# Designing a binder around a loop histidine on a mycobacterial Clp R domain

The most distinctive residue on this site is a histidine. It sits in a loop, between a glycine and an isoleucine, with a proline and a phenylalanine just beyond. Greasy side chains from the start of the chain lie on one side of it, and a helix studded with lysine, arginine and glutamate lies on the other. A binder here has to satisfy both characters at once.

The target is a Clp R domain-containing protein from an unclassified Mycobacterium. The binder is a three-helix miniprotein of 63 residues. Its structures are computed models, and every effect on binding reported below comes from calculation, not from an experiment.

Target sequence: MFERFTETARQSIVGSQREAKSLNQASVGAELLLVSVLDQPDPILGPILESHGINAAAVRGRIWAVCDAGGETPSGHIPFSPEVKKALELSLRESLGLGHTEIGPLHLLLGVLAEGDNAGVQTLRDLNVDVAALTRELKTRAG

Starting binder sequence: QRRFSNAESLEEGFRLFDENPDVIKELLEKRKKEAEKNGKEVSEEELMRLFIDLFDEIMEELQ

Backbone model:
């Protein structure tokens, strides 16, 4: 099942848990998956994000500014939040709907956007991103 | 119970899962059959969800 995820998609997931650990979070939130996807160099995704005013440093800055850092640093695996689990599930739907066989960073982003009711989407809205327009362009450029 | 070596990172977890496909397939199929007892066919999306839940549970047990 994980063989569907590209190397950069796997790195996005790894980065999200690493950042959750740095913030002493009990679960990996959708906002951390989002910012880890934004960290990945991608010649297709990068220009789209830039045209929509999305900057990984700005997104991360807002996440850290509003994050309630936990007490103890977790010593092991931090489980995925329900929102991230749904986003991963939806990333498969997005990939299959586009006629693709793999799940890359673009599909992970589409999954977070499709889940819709999460701190990642809220962060984008707080930064004045038109989430509907972003979603449409991502699907147009992937297809 | 301890079918897997200790995994210290998600990268090791991905490798552990990739290297033990028969065990993971068996465990996933068991969860799929349990979900199907409610008369509901398990979609590809739902199978992904069961897989992610399985991954989290195994990673938590290994630490």
């Amino acid at each position: 099942m994980f063989e569907r995820f590209t190397e950069t998609a796997r790195q996005s997931i790894v980065g999200s848990q690493r950042e959750a650990k740095s913030l002493n979070q009990a679960s990996v939130g959708a906002e951390l998956l989002l910012v880890s996807v934004l960290d990945q160099p991608d010649p297709i995704l990068g220009p789209i994000l830039e045209s929509h005013g999305i900057n990984a440093a700005a997104v991360r800055g807002r996440i850290w500014a509003v994050c309630d850092a936990g007490g103890e640093t977790p010593s092991g695996h931090i489980p995925f939040s329900p929102e991230v689990k749904k986003a991963l599930e939806l990333s498969l739907r997005e990939s299959l709907g586009l006629g693709h066989t793999e799940i890359g960073p673009l599909h992970l982003l589409l999954g977070v956007l499709a889940e819709g009711d999460n701190a990642g989407v809220q962060t984008l809205r707080d930064l004045n991103v038109d989430v509907a327009a972003l979603t449409r362009e991502l699907k147009t450029r992937a297809g | 119970q301890r079918r897997f070596s200790n995994a210290e990172s998600l990268e090791e977890g991905f490798r552990l899962f990739d290297e033990n496909p028969d065990v993971i397939k068996e465990l996933l199929e068991k969860r799929k059959k349990e979900a199907e007892k409610n008369g509901k066919e398990v979609s590809e999306e739902e199978l992904m969800r069961l897989f992610i839940d399985l991954f989290d549970e195994i990673m938590e047990e290994l630490q």

The histidine is the target's His77. In the starting model, the binder's helix 3 runs past it and along the target's charged helix, while helix 1 covers the target's Phe2, Arg10, Ile13, Val14 and Gln17. Each candidate below is compared with the parent sequence, meaning the best design so far.

## The phenylalanine contacts at Phe2 and Phe80

Problem: Are F55E and E60S, made together, expected to be affinity-enhancing or affinity-reducing?

Solution: Expected to be strongly reducing, so the parent sequence stays. The binder's Phe55, on helix 3, packs against the target's Phe2 and Phe80, while Glu60 only grazes His77 and Pro79. The model finds no reliable placement for the candidate, so its new contacts can't be read. A likely factor is the negative charge that Glu55 would bring to a greasy patch, though the pair was not separated.

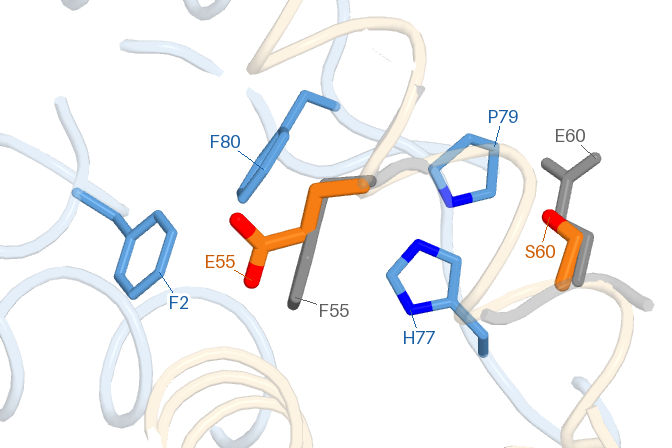
F55E and E60S near the target's Phe2, His77, Pro79 and Phe80, with the old side chains in gray, the new ones in orange and the target's residues in blue. Dashes in these pictures mark polar contacts in a single prediction; the discussion ignores those that don't recur across predictions.

Problem: Tell me if F14Y plus F55A compromises binding.

Solution: Yes, binding is predicted to be badly compromised, and the parent sequence is kept. Phe14, on helix 1, touches the target's Phe2, Arg10 and Ile13; Phe55 reaches Phe2 from helix 3. Again the prediction gives no trustworthy pose. Alanine offers much less greasy surface than phenylalanine, which may contribute, but the share owed to each replacement is unknown.

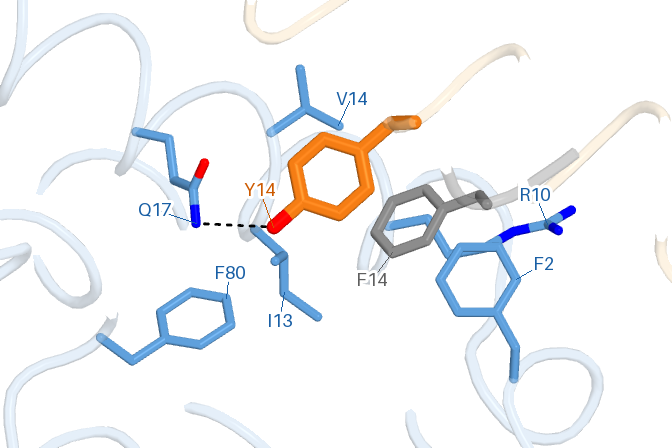
F14Y on helix 1, with the target's Phe2, Arg10, Ile13, Val14, Gln17 and Phe80.

## Acidic side chains facing Lys85, Arg10 and Arg93

Problem: I only have budget for variants that improve binding. Does the candidate with D53N and D56Y qualify?

Solution: It doesn't; predicted binding falls steeply, and the parent sequence stands. Asp53 and Asp56 sit one turn apart on helix 3, and both form salt bridges with the target's Lys85. Asp56 also hydrogen-bonds to His77 and to the backbone of Phe80, and packs on Pro79 and Phe80. The candidate's pose is too uncertain to show what replaces these contacts. Losing two negative charges beside a lysine is a plausible cause.

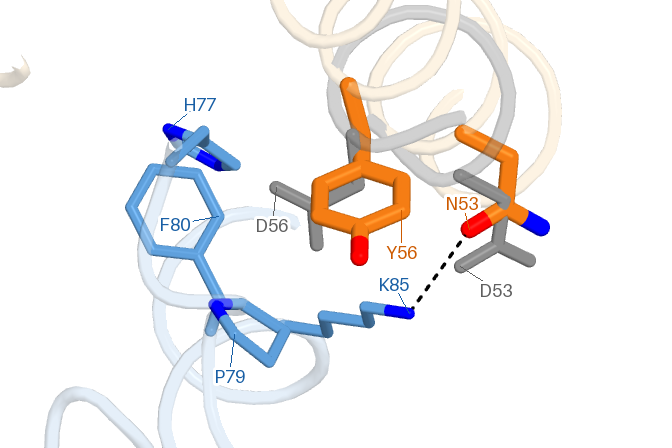
D53N and D56Y beside the target's His77, Pro79, Phe80 and Lys85.

Problem: I'm worried D18L with E45D might wreck binding. Should I be?

Solution: Yes, binding is predicted to worsen by a wide margin, so neither replacement is carried forward. In the parent sequence, helix 1's Asp18 pairs with the target's Arg10, and helix 3's Glu45 pairs with Arg93 while also packing on Glu89. No dependable pose emerges for the candidate. Leucine cannot form a salt bridge with Arg10, which may explain part of the drop; the effect of E45D alone stays open.

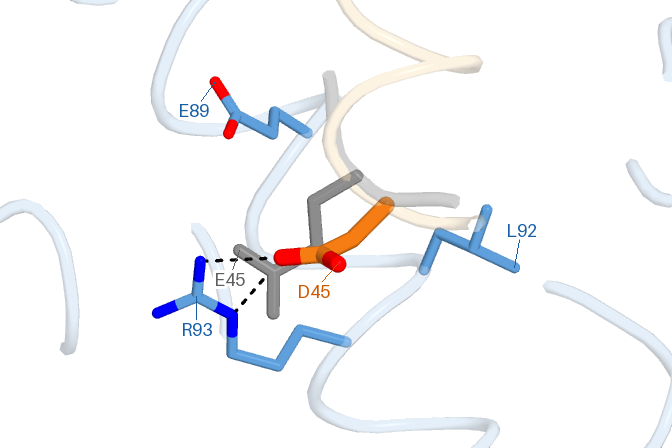
E45D on helix 3, near the target's Glu89, Leu92 and Arg93.

## Greasy side chains across helices 1 and 3

Problem: Is F14N expected to be affinity-enhancing or affinity-reducing?

Solution: Expected to be reducing, and the parent sequence remains. This replacement is made alone, so the predicted loss belongs to position 14. Phe14 packs on the target's Phe2, Arg10 and Ile13, but the model can't place the asparagine version with confidence. The probable reason is polarity: asparagine is a poor substitute for a greasy side chain next to Phe2 and Ile13.

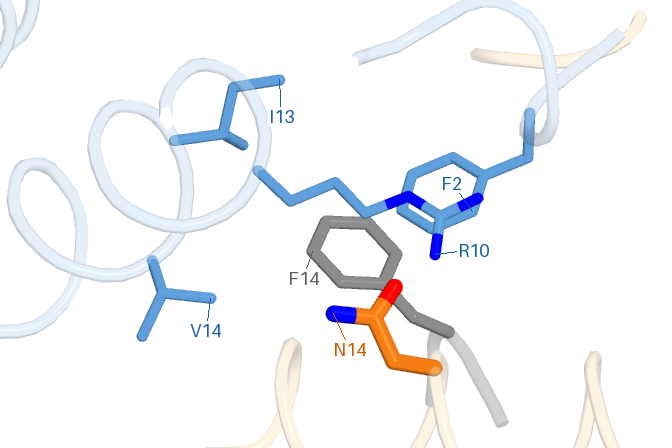
F14N on helix 1, facing the target's Phe2, Arg10, Ile13 and Val14.

Problem: Tell me if F55I and M59Q together compromise binding.

Solution: Yes, the compromise is predicted to be large, and the parent sequence is unchanged. Phe55 covers the target's Phe2 and Phe80, and Met59, one turn further along helix 3, packs on His77. With no settled pose for the candidate, its lost contacts can't be listed. Isoleucine is greasy but not aromatic, and glutamine is polar; either change could matter.

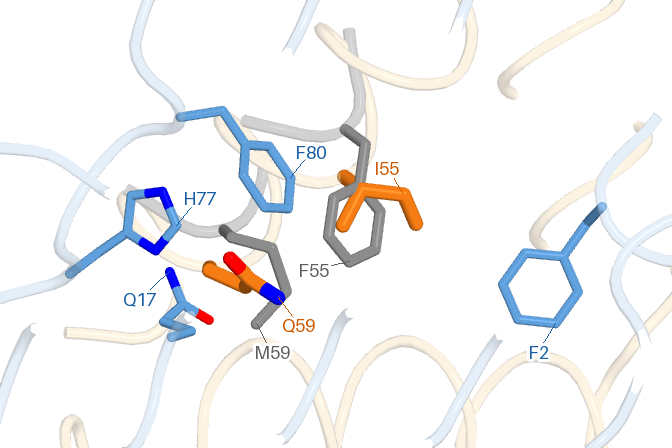
F55I and M59Q, with the target's Phe2, Gln17, His77 and Phe80.

Problem: I only have budget for variants that improve binding. Does F55L plus M59D qualify?

Solution: It doesn't; predicted binding goes down, and the parent sequence holds. Here the new contacts are visible. Neither Leu55 nor Asp59 keeps a lasting contact with the target, so the packing on Phe2, Phe80 and His77 from these positions is gone. The binder's Asn6 now packs on His77 and hydrogen-bonds to its backbone, and Ala7 meets the target's Arg18. Phe14 loses Ile13, Arg49 loses Lys85 and Gln63 loses Gly76. The new contacts apparently don't make up for the lost greasy ones.

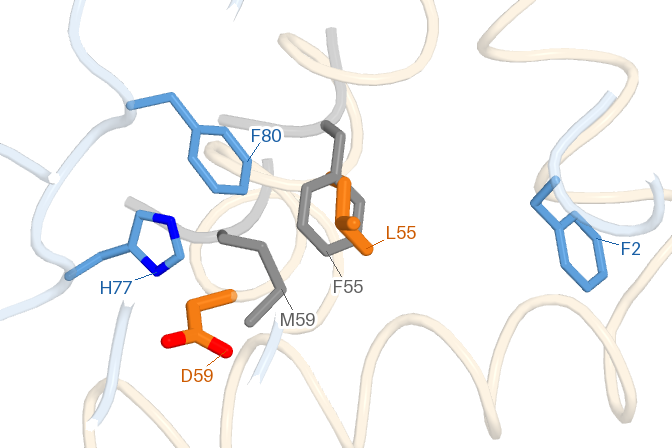
F55L and M59D, with the target's Phe2, His77 and Phe80.

## The far end of helix 3, over Glu89 and Arg93

Problem: I'm worried R49A and Q63R might wreck binding. Should I be?

Solution: Yes, binding is predicted to worsen, so both are dropped. Arg49 packs on the target's Lys85 and Glu89, whereas Ala49 only just reaches Glu89. At the binder's tail, Gln63 packs on Gly76 and His77 and hydrogen-bonds to the backbone of His77; Arg63 does neither, coming only marginally near Ser75. Alanine's small size fits the first loss, but the two effects can't be told apart.

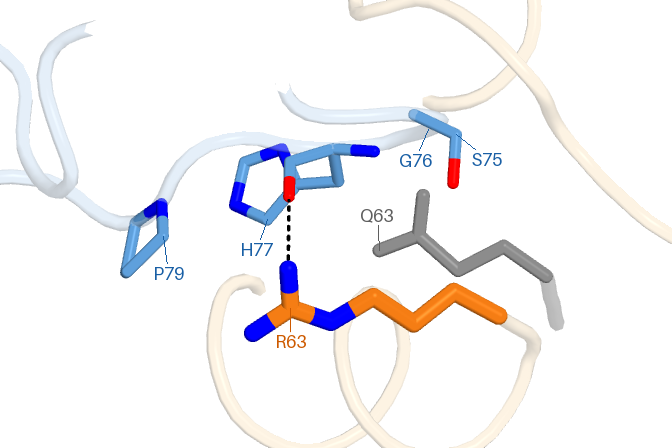
Q63R at the binder's tail, near the target's Ser75, Gly76, His77 and Pro79.

Problem: Is E45V expected to be affinity-enhancing or affinity-reducing?

Solution: Expected to be enhancing, so E45V joins the parent sequence. Glu45 had a salt bridge with the target's Arg93 and packed on both Arg93 and Glu89. Val45 gives up the salt bridge but still packs on both residues. A likely reason is that valine removes a negative charge from beside the target's own negative Glu89.

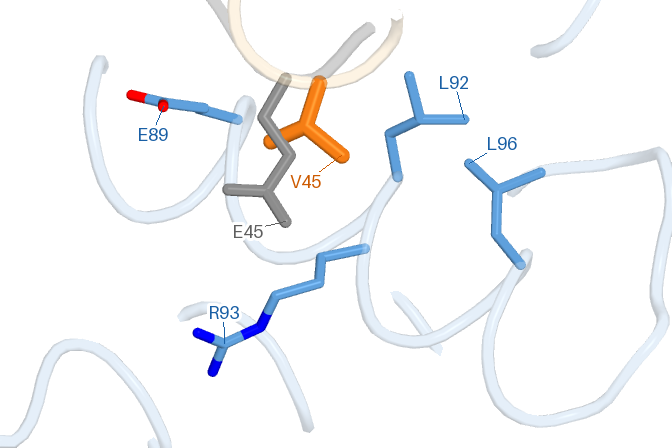
E45V on helix 3, over the target's Glu89, Leu92, Arg93 and Leu96.

## The loop from His77 to Phe80

Problem: Tell me if L10I and E60L compromise binding when added together.

Solution: They don't; they are predicted to strengthen it, and both enter the parent sequence. On helix 1, Ile10 keeps Leu10's packing on the target's Val14 and Gln17 but loses Ile13, and Phe14 drops its contact with Val14. On helix 3, Glu60 had only brushed His77 and Pro79, while Leu60 packs on both. That added greasy contact is the likelier source of the gain, though the pair was never split.

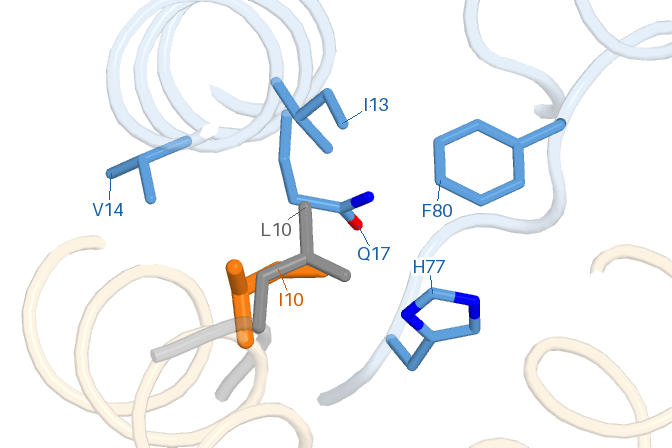
L10I on helix 1, near the target's Ile13, Val14, Gln17, His77 and Phe80.

Problem: I only have budget for variants that improve binding. Does F17Y with D56G qualify?

Solution: It doesn't; predicted binding drops sharply, and the parent sequence is retained. Phe17 packs on the target's Phe2 from helix 1. Asp56 holds the His77 and Phe80 hydrogen bonds and the Lys85 salt bridge. The candidate has no pose firm enough to interpret. Glycine has no side chain to make Asp56's contacts, a probable factor, but F17Y may add to the loss.

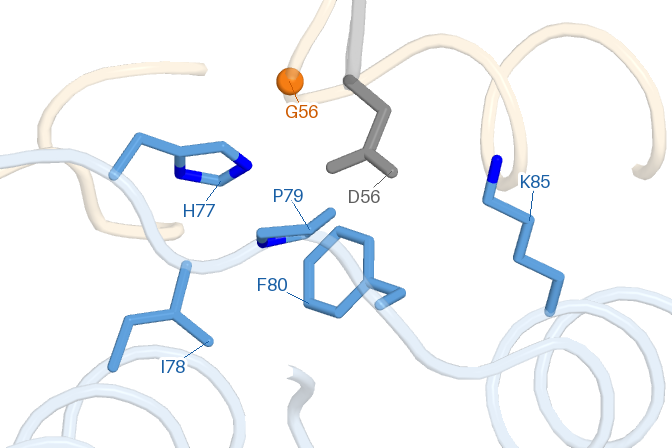
D56G laid onto the earlier design's pose, with the target's His77, Ile78, Pro79, Phe80 and Lys85.

Problem: I'm worried D56A might wreck binding. Should I be?

Solution: Yes, binding is predicted to worsen greatly, and the parent sequence stays. This replacement stands alone, so the loss traces to Asp56. Ala56 keeps only a faint touch on Lys85; both hydrogen bonds and the salt bridge vanish. Nearby, Asp53 loses its own salt bridge with Lys85, Arg49 its packing there, and Ile52 its packing on Phe80. Small new contacts from Ile10, Phe14 and Glu61 don't offset this. Alanine has neither the charge nor the polarity to replace aspartate.

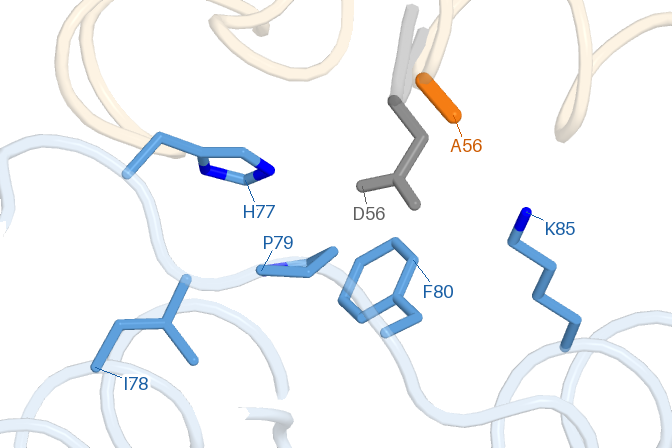
D56A on helix 3, with the target's His77, Ile78, Pro79, Phe80 and Lys85.

## Helix 1 and helix 3 around Phe2

Problem: Is F55Y expected to be affinity-enhancing or affinity-reducing?

Solution: Expected to be reducing, so Phe55 remains. Tyr55 keeps the packing on the target's Phe2 and Phe80 and even adds His77. Phe14 regains Val14, while Asp56 stops packing on Lys85 but keeps its salt bridge. These contacts don't account for the predicted loss, a reminder that more contacts need not mean a better score.

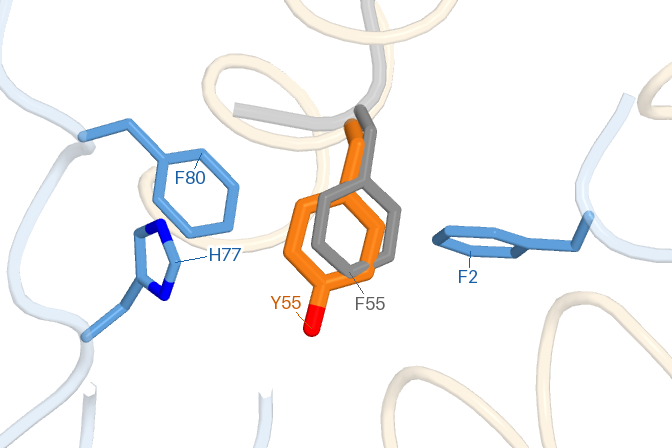
F55Y on helix 3, with the target's Phe2, His77 and Phe80.

Problem: Tell me if F17I plus D56E compromises binding.

Solution: Yes, binding is predicted to be compromised, and the parent sequence is kept. Ile17 still packs on the target's Phe2. Glu56 preserves the hydrogen bonds and the salt bridge, losing only the packing on Lys85. Elsewhere, Phe55 lets go of Phe2 and Leu60 of Pro79, while Phe14 gains Val14 and Leu47 gains Met1. Glutamate is longer than aspartate, which may disturb its neighbours, but F17I could equally be involved.

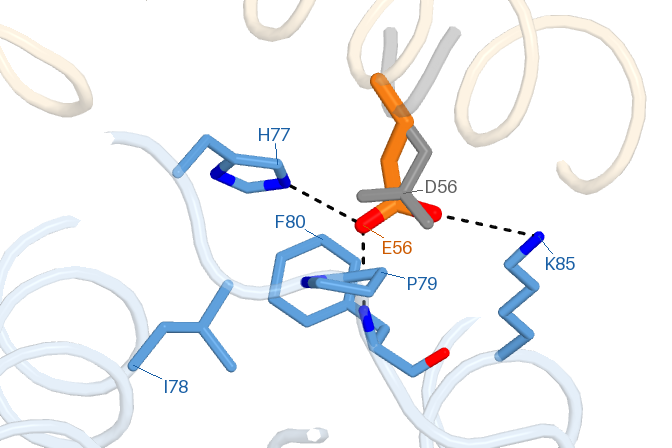
D56E on helix 3, with the target's His77, Ile78, Pro79, Phe80 and Lys85.

Problem: I only have budget for variants that improve binding. Does N6Y with F17I qualify?

Solution: It doesn't; predicted binding goes down, and the parent sequence carries on. Asn6, in the loop before helix 1, packs on the target's Lys21, but Tyr6 finds no stable partner. Ile17 again holds Phe2. The lost Lys21 contact may contribute, as may the smaller side chain at position 17.

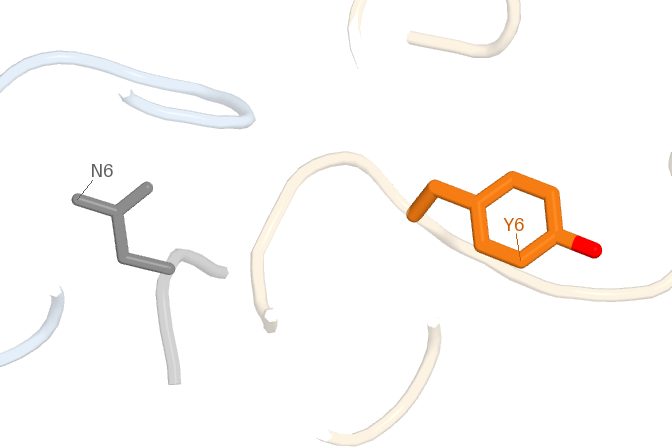
N6Y in the loop before helix 1, the old binder laid onto the new pose, with no target residue close enough to draw.

Problem: I'm worried E44N and D56P might wreck binding. Should I be?

Solution: Yes, binding is predicted to worsen severely, so neither is adopted. Glu44 forms a salt bridge with the target's Arg4, and Asp56 anchors His77, Phe80 and Lys85. The model can't settle the candidate's position. Both replacements remove a negative charge facing a positive target residue, a reasonable explanation for the combined loss.

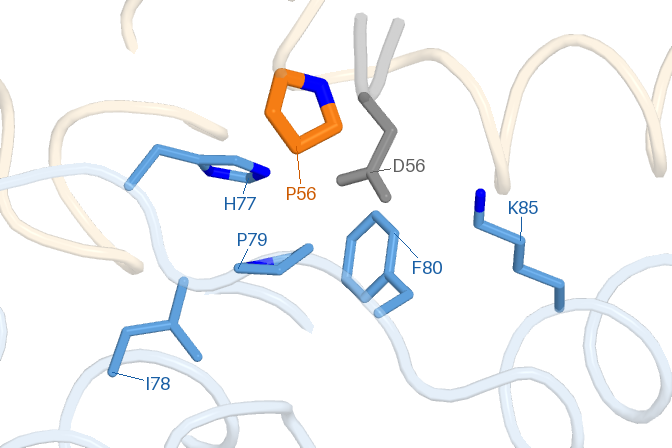
D56P laid onto the earlier design's pose, with the target's His77, Ile78, Pro79, Phe80 and Lys85.

Problem: Is F14I with I24V expected to be affinity-enhancing or affinity-reducing?

Solution: Expected to be enhancing, and both are carried forward. Ile14 keeps Phe2 but gives up Arg10 and Ile13. Position 24, on helix 2, has no lasting target contact before or after. Leu28 now packs on the target's Met1 and Glu44 on Arg4, while Ile52 loses Phe80. The contacts don't clearly explain the gain, and neither replacement can claim it alone.

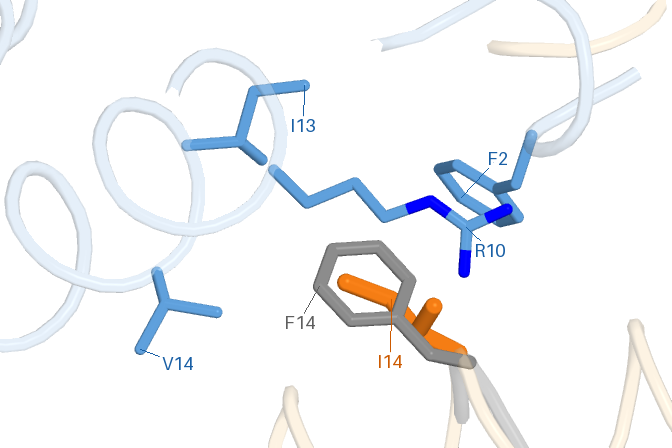
F14I on helix 1, with the target's Phe2, Arg10, Ile13 and Val14.

This last candidate is the best design overall, and it is predicted to bind far better than the start. It carries L10I, F14I, I24V, E45V and E60L.

Final binder sequence: QRRFSNAESIEEGIRLFDENPDVVKELLEKRKKEAEKNGKEVSEVELMRLFIDLFDEIMLELQ

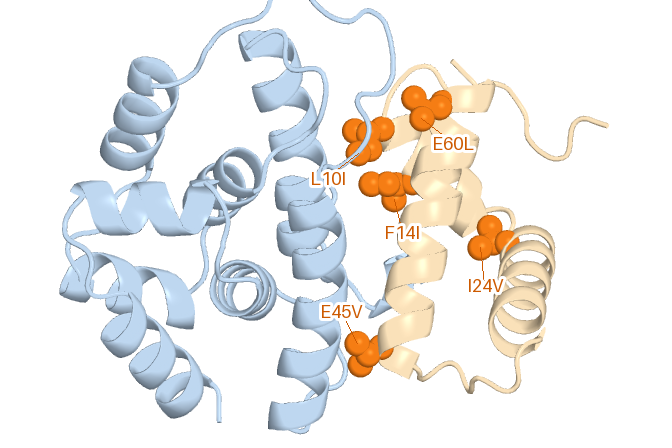
The whole final complex, with the target in pale blue, the binder in pale orange and the side chains that differ from the start as orange spheres.

## What this target wants from a binder

The predictions favor aspartate at binder position 56 above all. It serves His77, Phe80 and Lys85 together, and alanine alone costs a great deal. Glutamate keeps most of those contacts, yet its candidate still falls short, with F17I alongside. Tyrosine, glycine and proline also fare badly, each with a partner.

Position 55 favors phenylalanine against Phe2 and Phe80. Tyrosine alone is worse, and glutamate, alanine, isoleucine and leucine all appear in losing pairs. Position 14 favors a greasy side chain: asparagine alone loses, while isoleucine belongs to a winning pair. Phenylalanine at 17 is the safer choice, though its replacements were never tested alone.

Over Glu89 and Arg93, position 45 favors a small, neutral, greasy residue such as valine. Near His77 and Pro79, leucine at 60 looks useful, with its credit shared with L10I. Acidic residues at 18, 44 and 53 suit Arg10, Arg4 and Lys85, although each was changed only alongside another residue.

What to avoid, on these predictions, is polarity or charge against Phe2, and the loss of acidic partners facing the target's basic residues.